The starting design is a 79-residue minibinder that lays two helices against a bacterial polyketide cyclase.

Target sequence: MRHYENSITISASTEDLFAYIDDHIRLSSHMNKSSWMMGGGKMNTSIDEKGGKEIGSHIHMSGNVFGIKLYLDEVMTRREPPHLKEWETVGTPKLLIIGKYKMKVAITPQENGSLLQVSIDYELPTTYVWLGKLLSGVYAKWCVQQMIKSPQNYFNKQKS

Starting binder: GLKEKVKFFTSRSRIVIKAVKEEVEKARAKGISDKEKEREIKEIKAKGILAIIALYEMLFGDYDDEDLKRLLRKTLAQI

Co-folded model of the target and the binder:
């Protein structure tokens, strides 16, 4: 099991920050961006009727890029507004450079805003393991950084 | 810094390219039809191309730099 985490101070209350983060489609939007793939490929995201806002809610992502099928199913495992959100993969994801993972968001109040902590625990993929050894750490770090950048850009820019 | 990211990209891309070439040679040695070999080789190369593009976007996605884009094109051309 491999691990990466990062944290930042956000100029927002825990309630406002959690509400921003709790839109799981926005939180995982880095998976949809065409800049993620030079050929314009992206994953299509669907979310169940619980909207990522209840334990047991599923988020399903799939794509086909250059004939390679990508597939991911996530389930919300812990949610304690306004402080904590956790989710993890269900079954074996079909991703190129990372395997099963568990993500955690923790929000703690501070004098000047909130501390946002984002972490990922992850495994190497089951196929092409050498690609995972080479690139999974870069991918995990990038995912965490994207999830931090989004609220940082939204809330801290409004402070001027 | 940028120099470190370029060095990292070049190093990891070289390893991906070497592995792609090895997998292509394994596919060519199989006792299967030429059509099946061609399909398998296309898939191996597509995975290598996607891995290098993903690496580029993760390292340089915030840059708009023609020298970096040229580096990507030259790197992909080796596959």
């Amino acid at each position: 099991m491999r691990h990466y985490e990062n944290s930042i101070t956000i100029s927002a209350s825990t309630e406002d920050l959690f509400a921003y983060i709790d839109d799981h489609i926005r939180l995982s939007s880095h998976m949809n961006k065409s800049s993620w793939m030079m050929g314009g490929g992206k994953m299509n995201t669907s979310i169940d009727e619980k909207g990522g806002k209840e334990i047991g809610s599923h988020i399903h992502m799939s794509g086909n890029v250059f004939g390679i099928k990508l597939y991911l199913d996530e389930v919300m495992t812990r949610r304690e507004p306004p402080h904590l959100k956790e989710w993890e993969t269900v079954g074996t994801p079909k991703l190129l450079i990372i395997g099963k993972y568990k993500m955690k968001v923790a929000i703690t109040p501070q004098e000047n805003g909130s501390l946002l902590q984002v972490s990922i625990d992850y495994e190497l993929p089951t196929t092409y393991v050498w690609l995972g050894k080479l690139l999974s750490g870069v991918y995990a770090k990038w995912c965490v950084q994207q999830m931090i950048k989004s609220p940082q850009n939204y809330f801290n820019k409004q402070k001027s | 810094g940028l120099k470190e990211k370029v060095k990292f990209f070049t190093s990891r891309s070289r390893i991906v390219i070497k592995a792609v070439k090895e997998e292509v040679e394994k596919a060519r040695a199989k006792g299967i039809s030429d059509k099946e070999k061609e399909r398998e080789i296309k898939e191996i190369k597509a995975k290598g191309i996607l891995a290098i593009i993903a690496l580029y976007e993760m390292l340089f996605g915030d840059y708009d730099d023609e020298d970096l884009k040229r580096l990507l094109r030259k790197t992909l051309a080796q596959i």

The binder's first helix rests on the target's helical residues W130, L134 and V138. Its second helix crosses a largely hydrophobic surface that includes target M37, F66, I68 and W142, and binder D62, in a loop, forms a salt bridge with target K149. Every structure and effect reported here is computed, not measured. Each mutant is built on the running best and compared with it, and all substitutions are in the binder.

How would R to W at position 12 change engagement with the target? This first-helix arginine lies against target L134 and hydrogen bonds to its backbone.

Result: Predicted engagement weakens. The mutant cannot be placed reliably, so it is only an inference that a bulky ring suits this spot less than flexible, polar arginine.

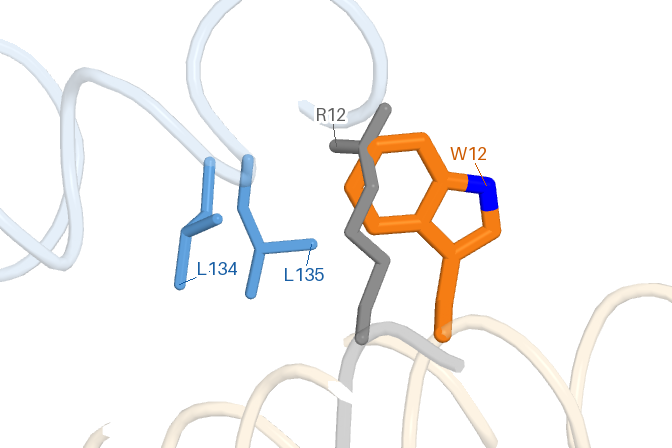
R to W at position 12, with the old side chain gray, the new one orange, and target L134 and L135 blue. Throughout, dashed lines are the polar contacts of just the one model drawn; the description keeps to bonds found in a majority of the models.

Should I prioritize I to V at position 15, where the first helix also touches target L134?

Result: No particular reason; predicted binding is about the same. Valine still reaches that leucine, suggesting that isoleucine's extra carbon adds little.

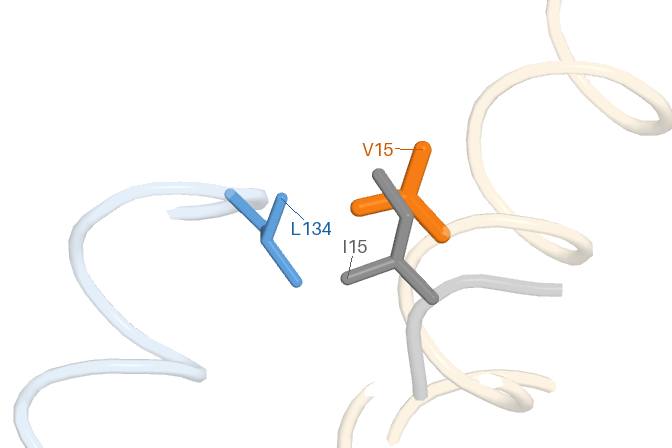
I to V at position 15, beside target L134.

What's the outcome of K to V at position 47 with E to R at position 57? On the second helix, the lysine meets target I68, L96 and Y128, and the glutamate meets target S35 and W36.

Result: A large predicted improvement, and the new running best. V47 keeps target Y128, while R57 only grazes target M37. Valine may suit the greasy patch better than a charged lysine, but either substitution could be responsible.

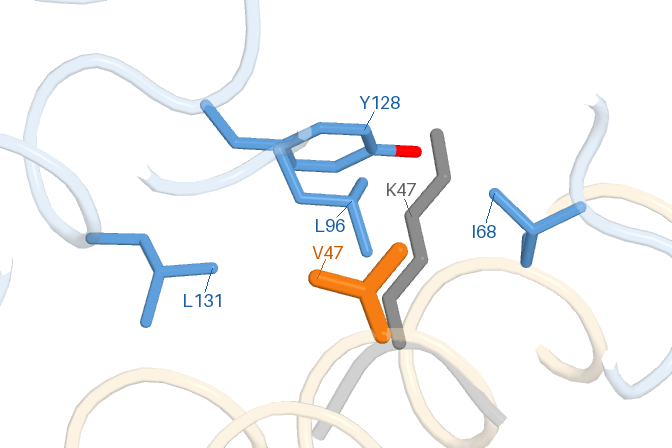
K to V at position 47, among target I68, L96, Y128 and L131.

Which direction does binding move with R to G at position 57, removing the side chain that grazes target M37?

Result: Upward in the prediction, and glycine is carried forward. It hardly contacts target W36, so the benefit may come from shedding a long, charged side chain with little to do.

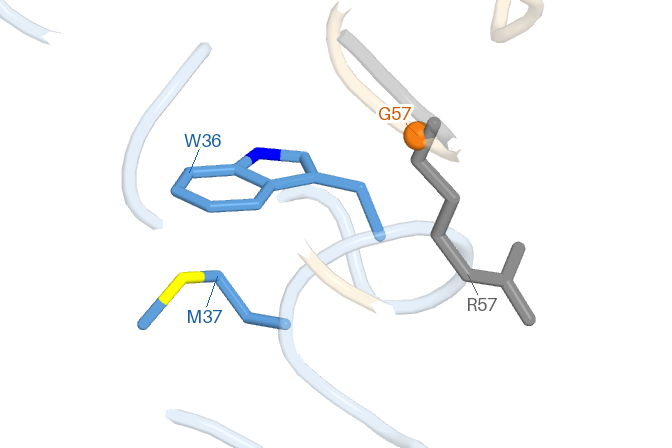
R to G at position 57, near target W36 and M37.

Would M to W at position 58 make a stronger or weaker binder? This second-helix methionine nestles against target V138, Y139 and W142.

Result: Much weaker, as modelled. Tryptophan keeps those partners and adds target I97, but binder V16, V47 and I53 lose target W130, L96 and G39, respectively. The rigid ring probably shifts the binder where methionine could bend to fit.

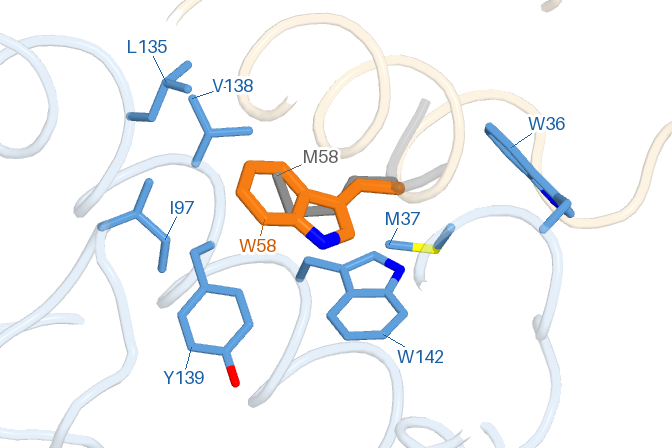
M to W at position 58, with target I97, V138, Y139 and W142.

Do A to L at position 19, E to A at position 43 and I to L at position 53 make a better or worse binder? The alanine touches target W130, the glutamate hydrogen bonds to target Y128, and the isoleucine meets target G39 and F66.

Result: A worse predicted binder. L19 stays on target W130, A43 gives up the hydrogen bond, and L53 meets target M38 and F66. Added bulk at 19 or the missing bond could matter, but the effects are entangled.

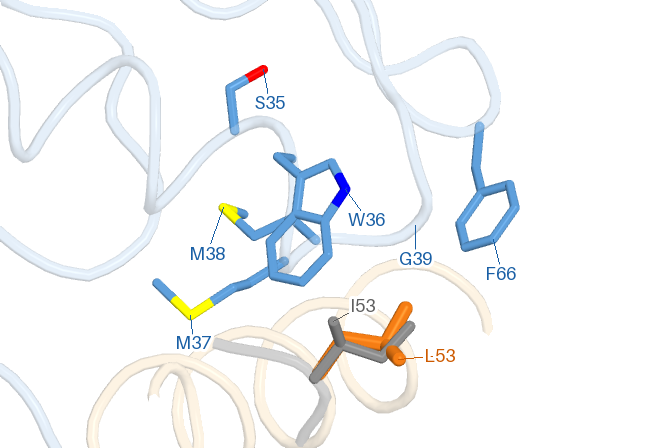
I to L at position 53, near target M38, G39 and F66.

How would A to E at position 51, where the second helix sits against target L131, change engagement?

Result: Predicted engagement weakens sharply, and no dependable bound arrangement emerges. The likely cause is a larger, charged side chain forced against a leucine, away from water.

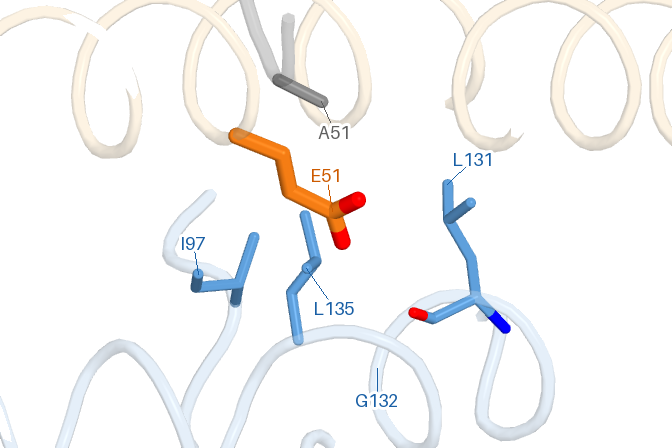
A to E at position 51, with target I97, L131, G132 and L135.

Should I prioritize R to I at position 12, K to S at position 18 and G to E at position 57 together? The arginine holds target L134, the lysine has no consistent partner, and the glycine skims target W36.

Result: No, deprioritize them; predicted binding falls. I12 lacks the backbone hydrogen bond and only brushes target L135, S18 stays unengaged, and E57 leans on target W36. Both losing arginine and restoring glutamate are plausible costs.

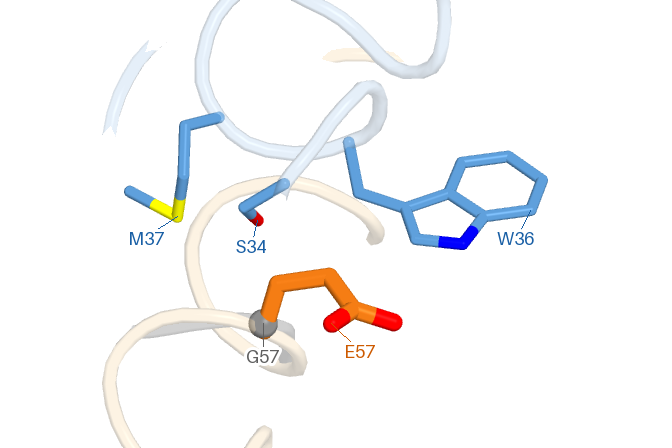
G to E at position 57, beside target S34, W36 and M37.

What's the outcome of I to K at position 15, replacing the isoleucine on target L134?

Result: A predicted improvement, and lysine joins the running best. It still touches target L134, while binder V20 and E23 pick up target W130 and binder V16 lets go of it. Lysine's hydrocarbon stem may cover the leucine, as isoleucine and valine do, while its charged tip favors the surrounding water.

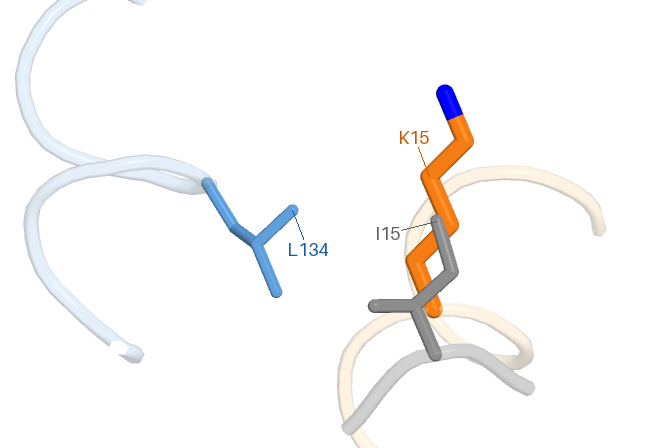
I to K at position 15, beside target L134.

Which direction does binding move with E to K at position 25 and A to L at position 46? The glutamate makes no lasting target contact, and the alanine just reaches I68 on a target strand.

Result: Nowhere; the prediction stays about flat, and neither is kept. K25 remains off the interface, while L46 settles against target F66 and I68. Added contact alone does not guarantee a gain.

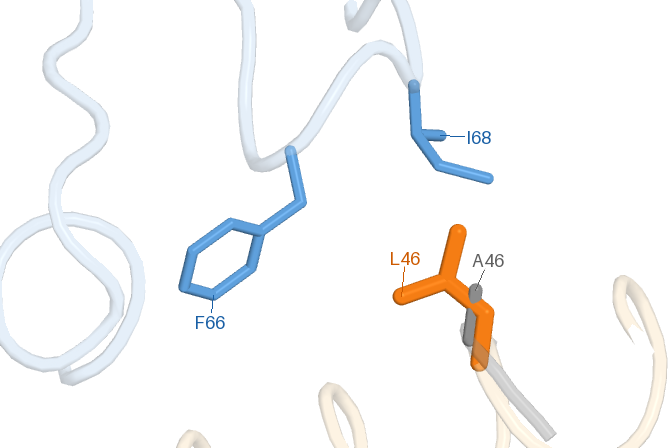
A to L at position 46, with target F66 and I68.

Would I to L at position 53, on its own, make a stronger or weaker binder? The isoleucine now touches target M38, G39 and F66.

Result: Neither; predicted binding is comparable. Leucine retains only target F66, which suggests some latitude in how this position is filled.

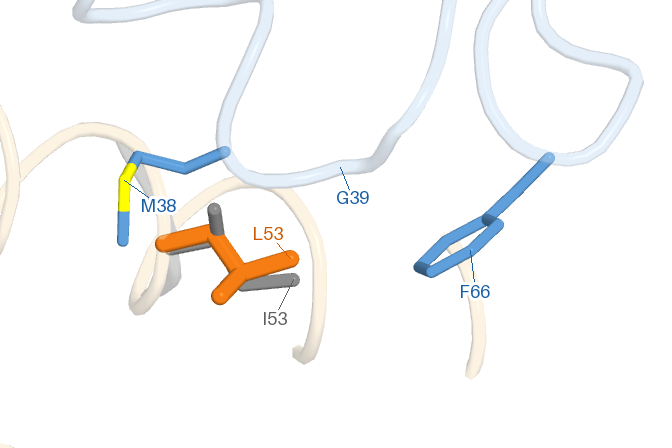
I to L at position 53, beside target M38, G39 and F66.

Does I to V at position 53, shortening the side chain on that same patch, make a better or worse binder?

Result: Neither, by prediction, so isoleucine stays. Valine keeps target M38 and G39 and loses F66. Any of these branched hydrophobic residues seems adequate.

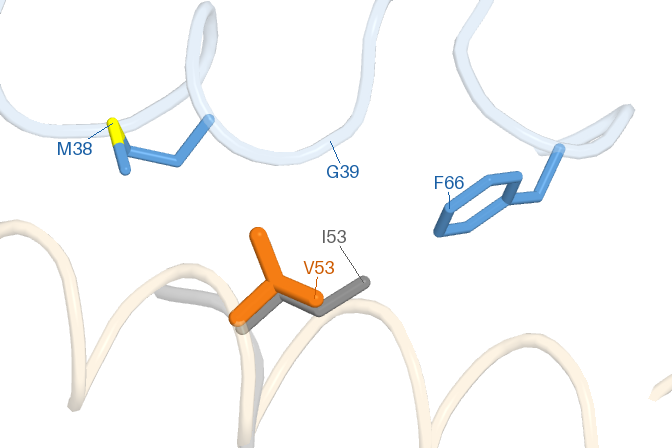
I to V at position 53, beside target M38, G39 and F66.

How would V to I at position 16, A to L at position 46 and A to G at position 51 change engagement? The valine rests on target L134 and L135, A46 brushes target I68, and A51 meets target L131.

Result: Predicted engagement strengthens, and all three are carried forward. I16 adds target L131, L46 covers target F66 and I68, and G51 lightly touches target L131 and L135. Glycine may make room as isoleucine fills in around these leucines. Since L46 brought no gain in its earlier pairing, positions 16 and 51 are the likelier contributors, though neither is isolated.

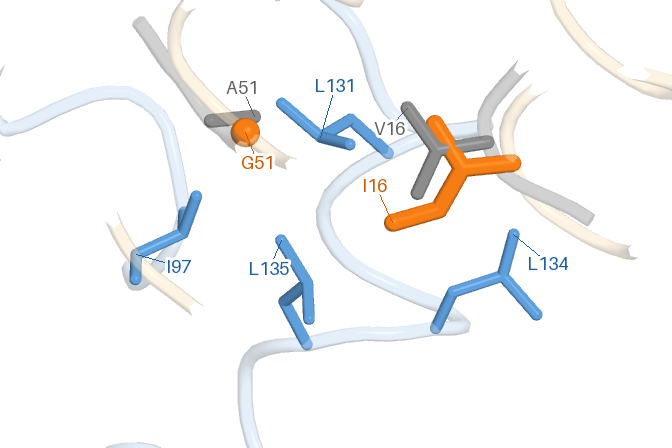
V to I at position 16 and A to G at position 51, with target I97, L131, L134 and L135.

Should I prioritize V to L at position 20, where the first helix meets target W130?

Result: No particular reason; expected binding hardly changes. Leucine holds the same ring while binder A19 loses it, perhaps an even trade.

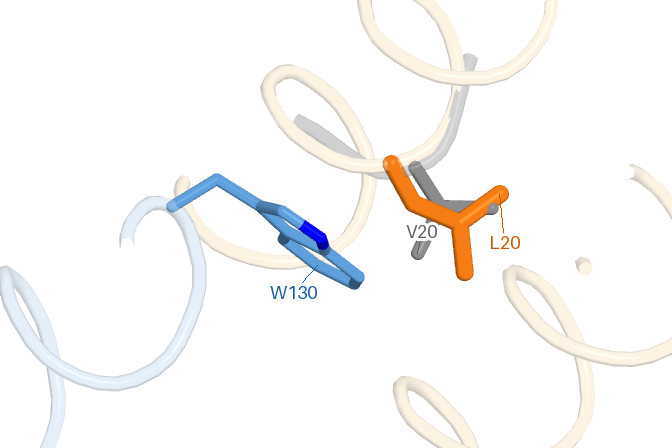
V to L at position 20, beside target W130.

What's the outcome of R to N at position 12, I to M at position 44 and V to E at position 47? The arginine bonds to the backbone of target L134, the isoleucine touches target W130, and the valine sits among target L96, Y128 and W130.

Result: A large predicted reduction, with no trustworthy placement of the binder. A charge in the hydrophobic patch at 47 is a reasonable suspect, as is the loss of arginine, but the blame cannot be apportioned.

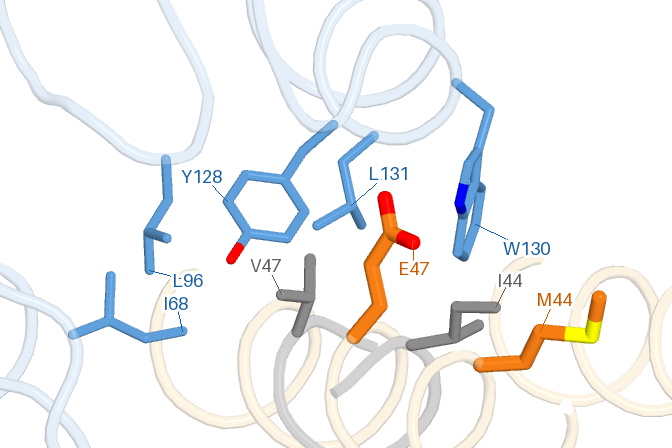
V to E at position 47 and I to M at position 44, with target L96, Y128 and W130.

Which direction does binding move with F to Y at position 8, E to Q at position 23 and E to A at position 43? These residues touch target V138, W130 and Y128, respectively, the last with a hydrogen bond.

Result: Nowhere much in the prediction, so the running best stands. Y8 and Q23 keep their partners, while A43 scarcely reaches target Y128. The hydrogen bonds from binder positions 43 and 12 both disappear, suggesting that neither bond is essential in itself.

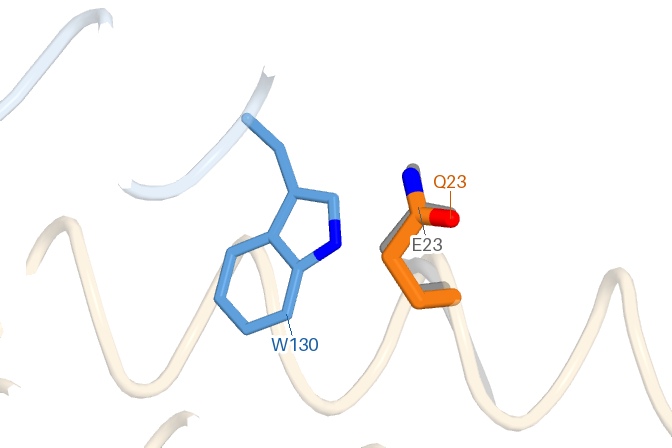
E to Q at position 23, beside target W130.

The best design overall: GLKEKVKFFTSRSRKIIKAVKEEVEKARAKGISDKEKEREIKEIKLVGILGIIALYGMLFGDYDDEDLKRLLRKTLAQI

It carries I to K at position 15, V to I at 16, A to L at 46, K to V at 47, A to G at 51 and E to G at 57. It is predicted to bind far better than the start, with a confidently modelled interface.

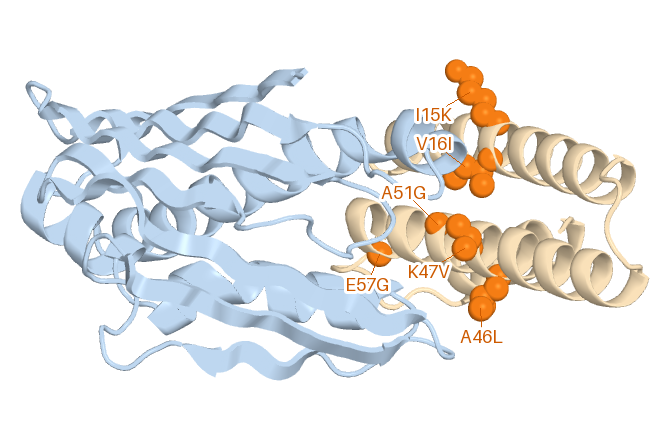
The final complex, with the target pale blue, the binder pale orange and the side chains that differ from the start as orange spheres.

The predictions favor a binder that covers this target's hydrophobic surface without crowding it. On the first helix, that means an aromatic residue at 8 against target V138, isoleucine at 16 among target L131, L134 and L135, and modest nonpolar residues at 19 and 20 against target W130. Long, positively charged side chains suit 12 and 15 beside target L134, and every mutant that replaces R12 fares worse.

On the second helix, they favor valine at 47 against target L96, Y128 and W130, very small residues at 51 and 57, and flexible methionine at 58 against target V138, Y139 and W142. Position 53 accepts isoleucine, leucine or valine. Binder L46 and L50 cover target F66, binder L55 meets target L135, and binder D62 pairs with target K149, though positions 50, 55 and 62 are never varied. The predictions argue most clearly against glutamate at 51 and tryptophan at 58 or 12, and more tentatively against a charge at 47.